The target is the bacterial small ribosomal subunit protein bS6: MKLSDIKVVRPYEAIVIMHPDASTEDQKSLFKKNQKIIQDHSGKVNHIDSWGKRTLATPINGETKAYYFHSTFMAAPDTIKELERTMRINEKVLRFFHKVLDPRIDLQKHVDDFKTSLAANLQKAKEREAKARERRAAMAAAKAEQF

The starting design is a 94-residue minibinder: SKVFRLPAPGGRQFVVVIEEDEYEDSRGRQRPIFFLEIYLYDLTSGKPRFVDAFIASIRNEEVVRRLIEILRAAKGREFRSMREFLNYLENELQ

This is the structural model for those sequences.
């Protein structure tokens, strides 16, 4: 094997959380830069999903909302260091997380399972909000009956 | 993309996938890149289970052409492990 021509790569999963004030151009610039870093390290982006602006369970740097991104890609392990270095200095990136996936995993199935889990969590949040509205309406009605 | 299947002992099978994709070079041109994906499946259960995997990227088209020729010539050969298979490919590329 001509080893210099063959580079071992691994599948990765990333979550990137951006400031709610990040413009569309801020978002595109980040992922264009990340894609170039991955390509320069002989890798390939599999997918990038924007899940839009989400309410954070715990505030990050005082922000209660943020843009949430999920991506999967193939890359040599040294790629992660450069991705994290550049994201750490980006003012619009609040948090990032990289996880190496087992190469035996079906990457597309993993992405589909993640989307299903996210959809279920969003539905659960809607149900909690609806119950909270019902309780507030019941309390307002009870208060009005005092007079 | 190209797919090759080779037998392995104990009801297992190698599946080799070679996929072509593109990357943008420093001059903005689209250039080919290839991914060599080798999976070892255990087929003895009712559902195929991955046993081992090796994934690599290759930019040299000649190396990919040579790998395809080697894989075609290897049809029907048994390899006992990923290591034995990779050693075979390495030796044939020399």

The binder's fourth strand pairs, backbone to backbone, with Lys7 and Val9 in the target's N-terminal loop. The site also takes in the target's stretch from Gln39 to Lys44, its strand residue Met74, and a loop bearing Pro103 and Arg104. All structures and effects on binding here are computed rather than measured, and may be mistaken. Each candidate makes one mutation in the template, meaning the best design so far.

## Position 55: leucine

Q: Binder Ile55, on the fourth strand, pairs with the backbone of target Val9 and touches Val9, Met74 and Pro103. What does leucine in place of Ile55 do?

A: The candidate comes out ahead in the prediction and becomes the template. Leu55 keeps the pairing and trades target Met74 for Pro11, while binder Asp21 loses its salt bridge to target Lys44. Leucine's different branching may fit this nonpolar patch better.

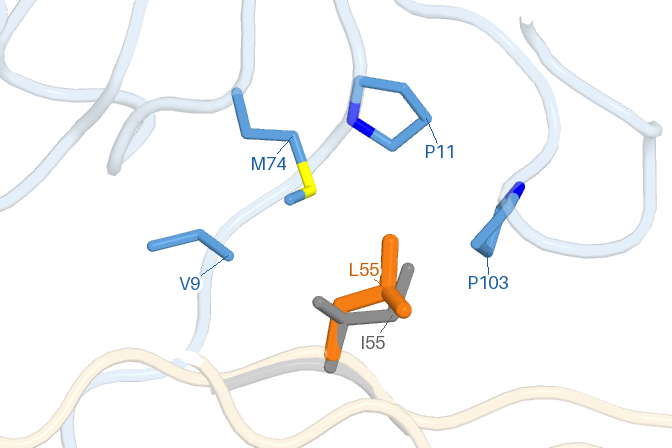
Leucine (orange) in place of Ile55 (gray), with target Val9, Pro11, Met74 and Pro103 in blue. Throughout, dashed lines are the polar contacts of just the one model drawn; the text follows the consensus of the predictions, so the two can differ.

## Position 39: arginine

Q: Binder Tyr39, on the third strand, only grazes target Pro103. How does arginine in place of Tyr39 fare?

A: It is predicted to strengthen binding and is carried forward. Arg39 forms a hydrogen bond to the backbone of Pro103. Its long, flexible side chain probably reaches a carbonyl that a rigid ring cannot easily engage.

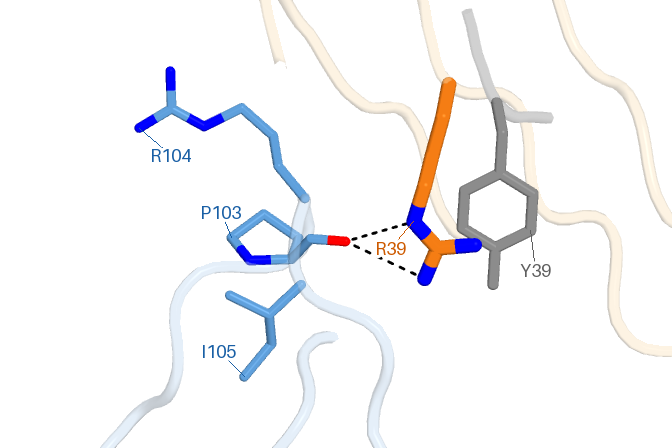
Arginine in place of Tyr39, with target Pro103, Arg104 and Ile105.

## Position 58: arginine

Q: Binder Ile58, on the fourth strand, rests against target Ile6. What follows from arginine in place of Ile58?

A: The candidate is far less likely to bind, by the model, and the template stands. No reliable arrangement of the complex emerges, so the new contacts are unknown. A charged group is probably a poor partner for the hydrocarbon side chain of Ile6.

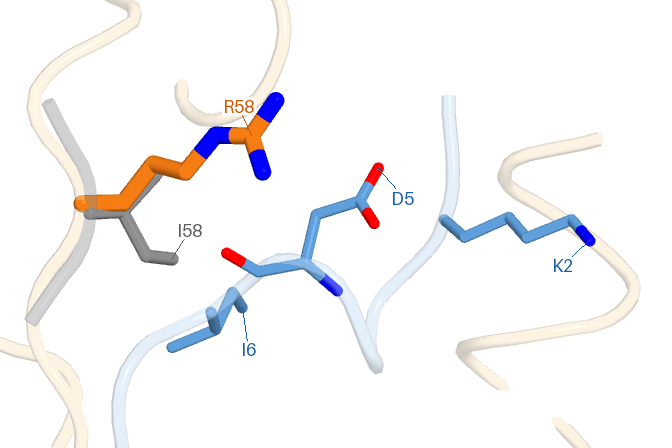
Arginine in place of Ile58, with target Lys2, Asp5 and Ile6.

## Position 58: glutamate

Q: What about the opposite charge at this contact with target Ile6, with glutamate in place of Ile58?

A: The modelled interface deteriorates sharply, so Ile58 stays. Glu58 still touches Ile6, but binder Asn60 and Val63 lose their contacts with target Asp5. Repulsion from Asp5 may contribute, though the cost of either charge suggests that the main need is for a nonpolar side chain.

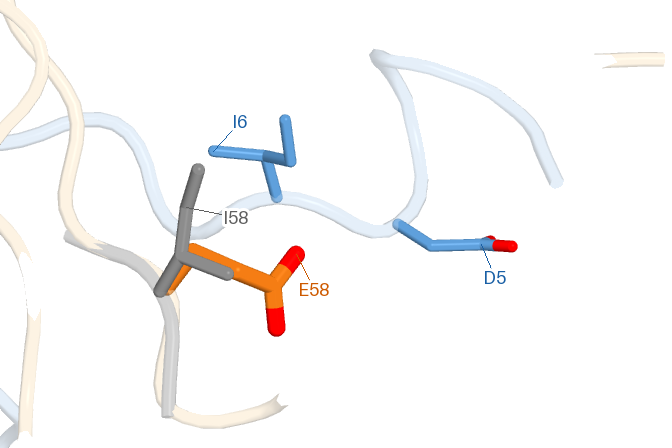
Glutamate in place of Ile58, with target Asp5 and Ile6.

## Position 60: proline

Q: Binder Asn60, in the loop after the fourth strand, touches target Asp5 and forms a hydrogen bond with it. What is the effect of proline in place of Asn60?

A: The prediction hardly moves, and the template is kept. Pro60 lies against Asp5 without the hydrogen bond, which suggests that this bond contributes little.

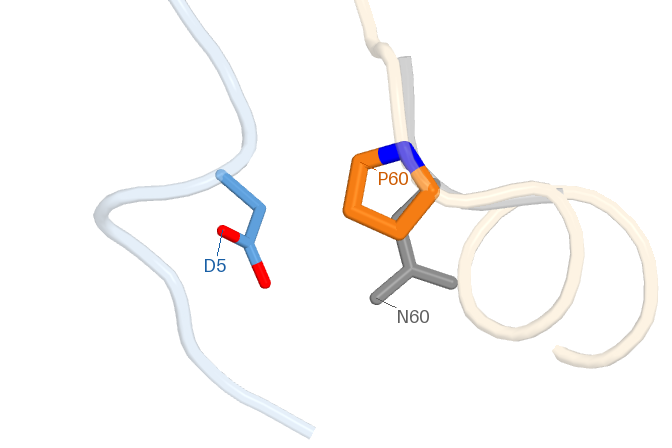
Proline in place of Asn60, with target Asp5.

## Position 93: asparagine

Q: Binder Leu93, on the second helix, contacts target Met1 and Leu3. How does asparagine in place of Leu93 compare?

A: It comes out about level in the prediction and is not adopted. Asn93 touches Met1 and bonds to its backbone but leaves Leu3, and binder Val63 parts from target Ile6. The new hydrogen bond may offset the lost packing, or these chain ends may matter little.

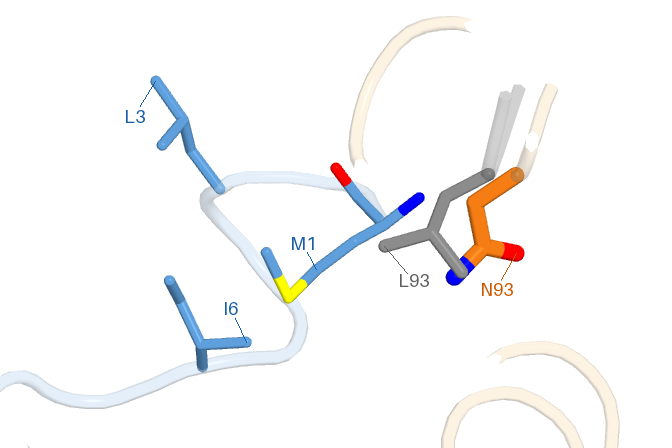
Asparagine in place of Leu93, with target Met1, Leu3 and Ile6.

## Position 57: lysine

Q: Binder Ser57, on the fourth strand, pairs with the backbone of target Lys7 and also forms a hydrogen bond to the backbone of target Ser42. What does lysine in place of Ser57 do?

A: It is predicted to weaken binding greatly and is dropped. The model cannot place the binder with any certainty. Serine's small hydroxyl seems to fit between two target segments, where a long, charged side chain would be hard to accommodate.

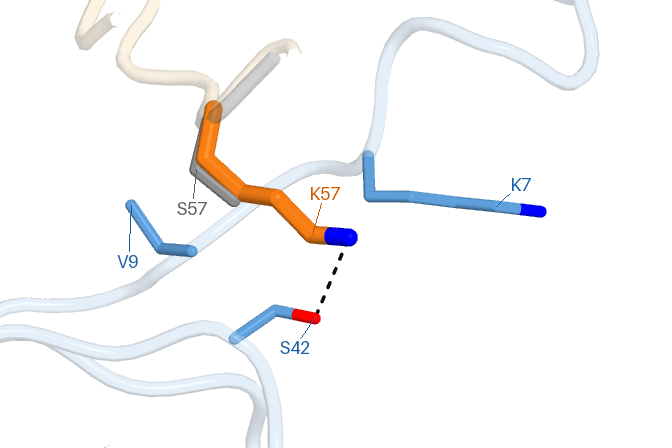
Lysine in place of Ser57, with target Lys7, Val9 and Ser42.

## Position 35: tyrosine

Q: Binder Phe35, on the third strand, lies against target Gly43 and Lys44. What happens with tyrosine in place of Phe35?

A: This candidate comes out behind in the prediction, so Phe35 remains. Tyr35 keeps the packing and adds a hydrogen bond to the backbone of Gly43, so the contacts do not explain the loss. Taking the hydroxyl out of water may cost more than the bond repays.

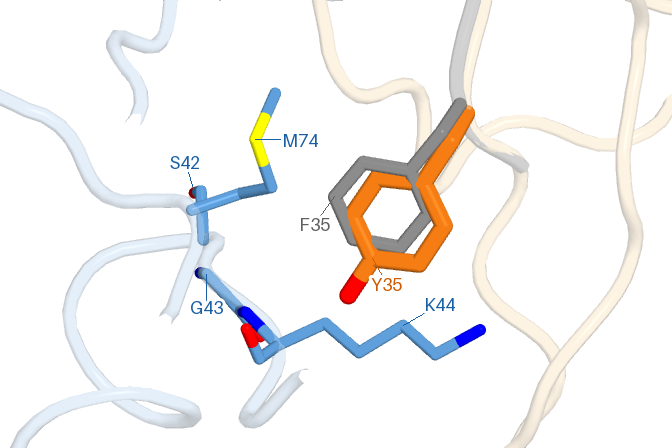
Tyrosine in place of Phe35, with target Ser42, Gly43, Lys44 and Met74.

## Position 39: tryptophan

Q: The template's Arg39 forms a hydrogen bond to the backbone of target Pro103. How does tryptophan in place of Arg39 fare?

A: By the model it is less likely to bind, and arginine is retained. Trp39 scarcely reaches Pro103. Binder Ala53 also loses contact with target Pro103 and Arg104, and binder Leu55 loses its packing against target Val9. Like tyrosine, tryptophan seems unable to supply arginine's bond, and its bulk may disturb its neighbours.

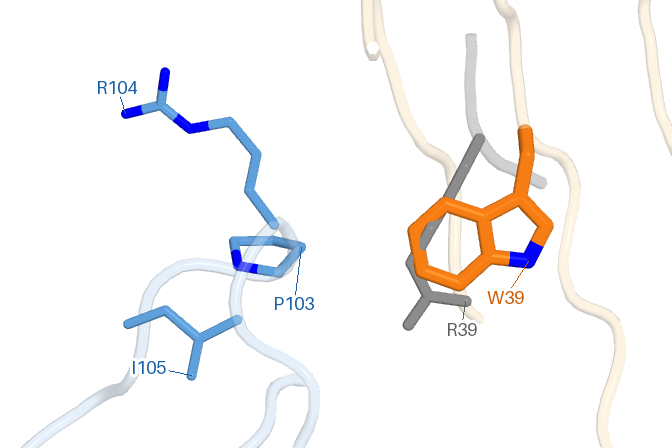
Tryptophan in place of Arg39, with target Pro103, Arg104 and Ile105.

## Position 57: glutamate

Q: Binder Ser57 bonds to the backbones of target Lys7 and Ser42. What comes of glutamate in place of Ser57?

A: The modelled interface deteriorates, and serine stays. Glu57 keeps the Lys7 pairing and bonds to Ser42, though no longer to its backbone. Binder Ile33 loses Ser42, and the salt bridge to target Lys44 passes from binder Glu19 to Asp21. Together with the lysine result, this suggests a position suited to a small, uncharged residue.

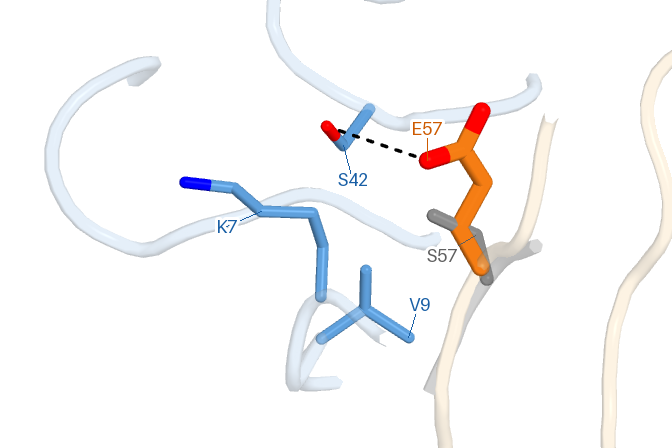
Glutamate in place of Ser57, with target Lys7, Val9 and Ser42.

## Position 93: valine

Q: Binder Leu93 reaches target Met1 and Leu3. What is the effect of a shorter side chain, valine in place of Leu93?

A: Predicted binding is about the same, and the template is unchanged. Val93 keeps Leu3 but loses Met1, and binder Val63 again leaves target Ile6. Contact with Met1 from this position appears dispensable.

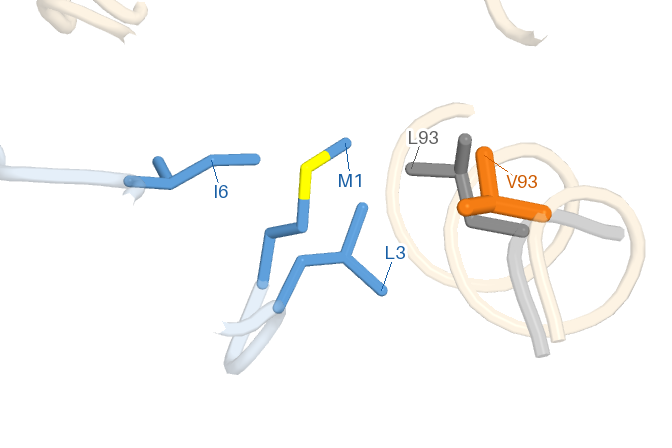
Valine in place of Leu93, with target Met1, Leu3 and Ile6.

## Position 93: phenylalanine

Q: How does an aromatic ring do against the same target residues, with phenylalanine in place of Leu93?

A: The candidate is about as likely to bind, by the model, and Leu93 stays. Phe93 touches Met1 and Leu3, while binder Val63 loses target Ile6. With polar, small and aromatic replacements all tolerated, this position probably lies at a forgiving edge of the site.

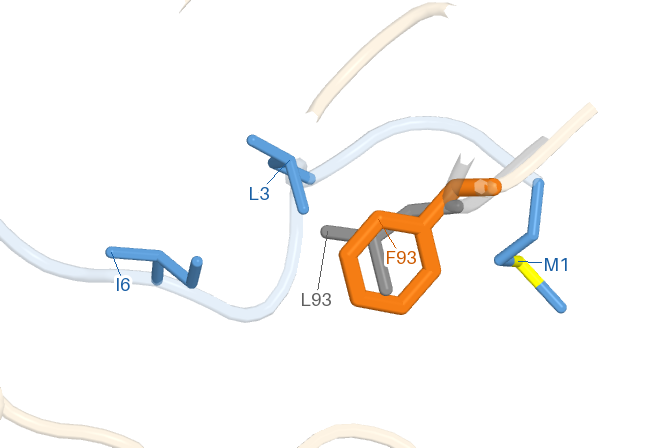
Phenylalanine in place of Leu93, with target Met1, Leu3 and Ile6.

## Position 60: aspartate

Q: Binder Asn60 touches target Asp5 and shares a hydrogen bond with it. What does aspartate in place of Asn60 do?

A: The modelled interface holds roughly steady, and the mutation is not kept. Asp60 still touches Asp5, but like charges now sit close together where the bond was. Binder Leu89 gains target Met1, while binder Val63 and Glu90 lose target Asp5 and Leu3, respectively. Water may screen the charges and, as with proline, the bond seems unimportant.

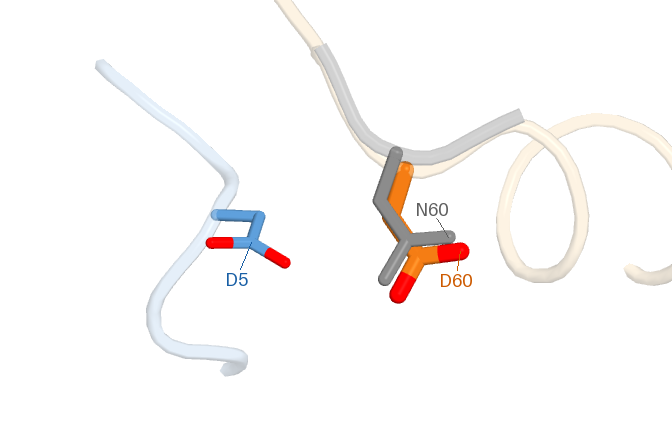
Aspartate in place of Asn60, with target Asp5.

## Position 21: tryptophan

Q: In the template, Asp21 on the second strand makes only glancing contact with target Lys44. What happens with tryptophan in place of Asp21?

A: The prediction is close to a tie, so Asp21 remains. Trp21 settles against Lys44, but the added packing apparently offers no more than a nearby negative charge does.

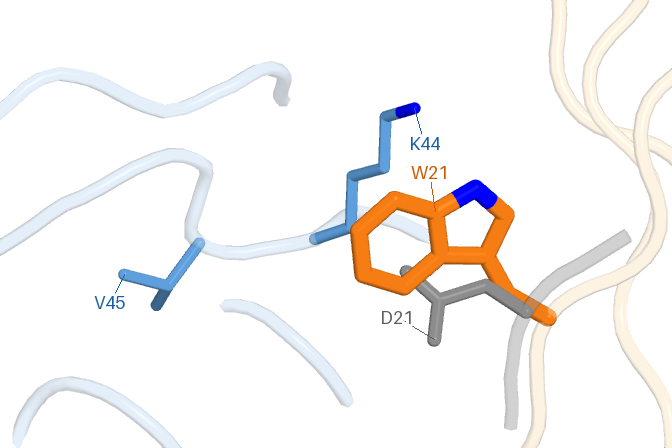
Tryptophan in place of Asp21, with target Lys44 and Val45.

## Position 37: phenylalanine

Q: Binder Glu37, on the third strand, just brushes target Met74. How does phenylalanine in place of Glu37 compare?

A: The modelled interface improves, and this candidate becomes the template. Phe37 also only brushes Met74, so its own contacts do not explain the gain. Elsewhere, binder Glu22 and Glu24 form backbone hydrogen bonds to target Lys44 and Gln39, respectively, and binder Asp21 takes over the Lys44 salt bridge from Glu19. Binder Ile33 and Phe35 lose some packing. Removing a charge beside nonpolar Met74 may be what helps.

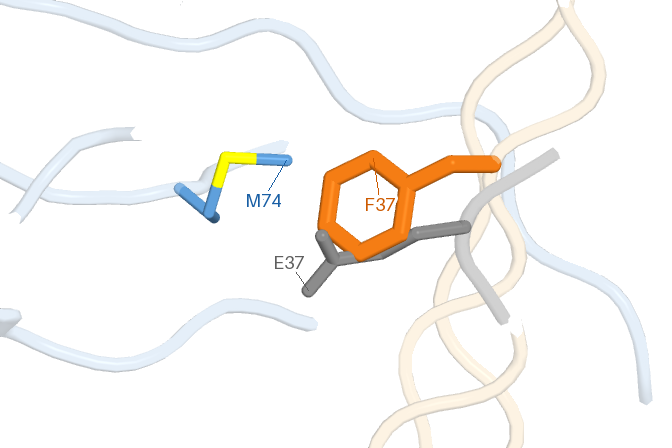
Phenylalanine in place of Glu37, with target Met74.

## Position 50: proline

Q: Binder Phe50, on the fourth strand, leans on target Pro103 and Arg104. What follows from proline in place of Phe50?

A: The candidate is more likely to bind, by the model, and the mutation is kept. Pro50 touches only Arg104, whose backbone gains a hydrogen bond from binder Arg39. Binder Glu19 regains its salt bridge and Phe35 its contact with target Gly43, while the Glu22 and Glu24 bonds disappear and binder Tyr23 leaves target Gln39. The compact proline may let the target loop settle closer to Arg39.

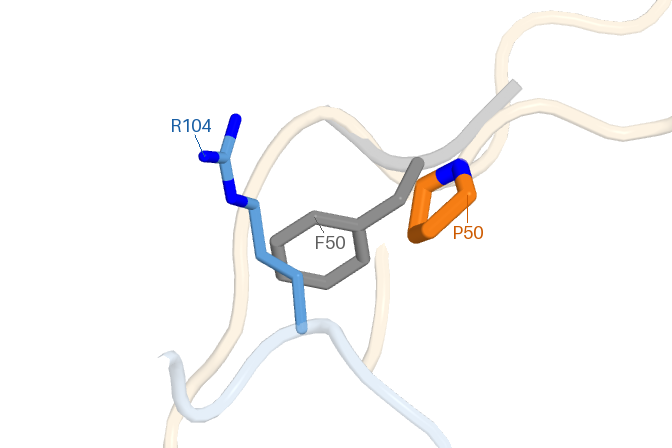
Proline in place of Phe50, with target Arg104 and the old binder overlaid on the new pose.

## What the predictions favor

The best design overall carries Phe37, Arg39, Pro50 and Leu55, and comes out far ahead of the start in the prediction, with a confidently modelled interface. Its sequence is: SKVFRLPAPGGRQFVVVIEEDEYEDSRGRQRPIFFLFIRLYDLTSGKPRPVDAFLASIRNEEVVRRLIEILRAAKGREFRSMREFLNYLENELQ

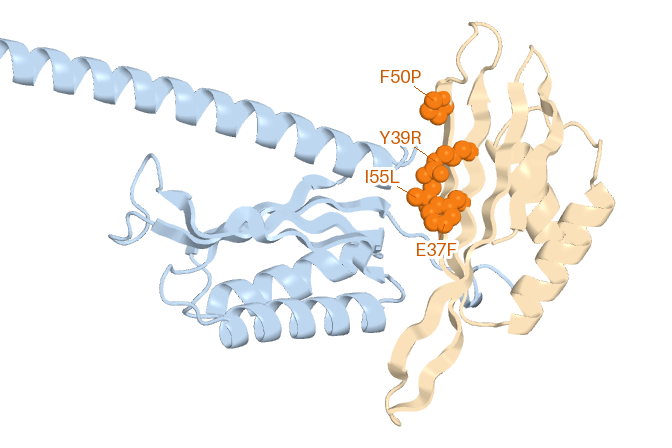
The final complex, with the target in pale blue, the binder in pale orange and the side chains that differ from the start as orange spheres.

The predictions favor a binder strand paired with target Lys7 and Val9. Along it they prefer leucine at 55 for the nonpolar patch around target Val9 and Pro103, a small serine at 57 bonded to the backbone of target Ser42, and a nonpolar residue such as isoleucine at 58 against target Ile6.

Around that core, they favor arginine at binder position 39, which in the final design bonds to the backbone of target Pro103, Arg104 and Ile105, with a compact proline nearby at 50. Phenylalanine is preferred at 35, against target Gly43 and Lys44, and at 37, near target Met74. Binder Glu19 and Asp21 form salt bridges with Lys44, although position 21, like 60 and 93, tolerates the changes tried.

The changes to avoid, by the model, are a charge at 58, a long charged side chain at 57, an aromatic ring at 39 and an added hydroxyl at 35.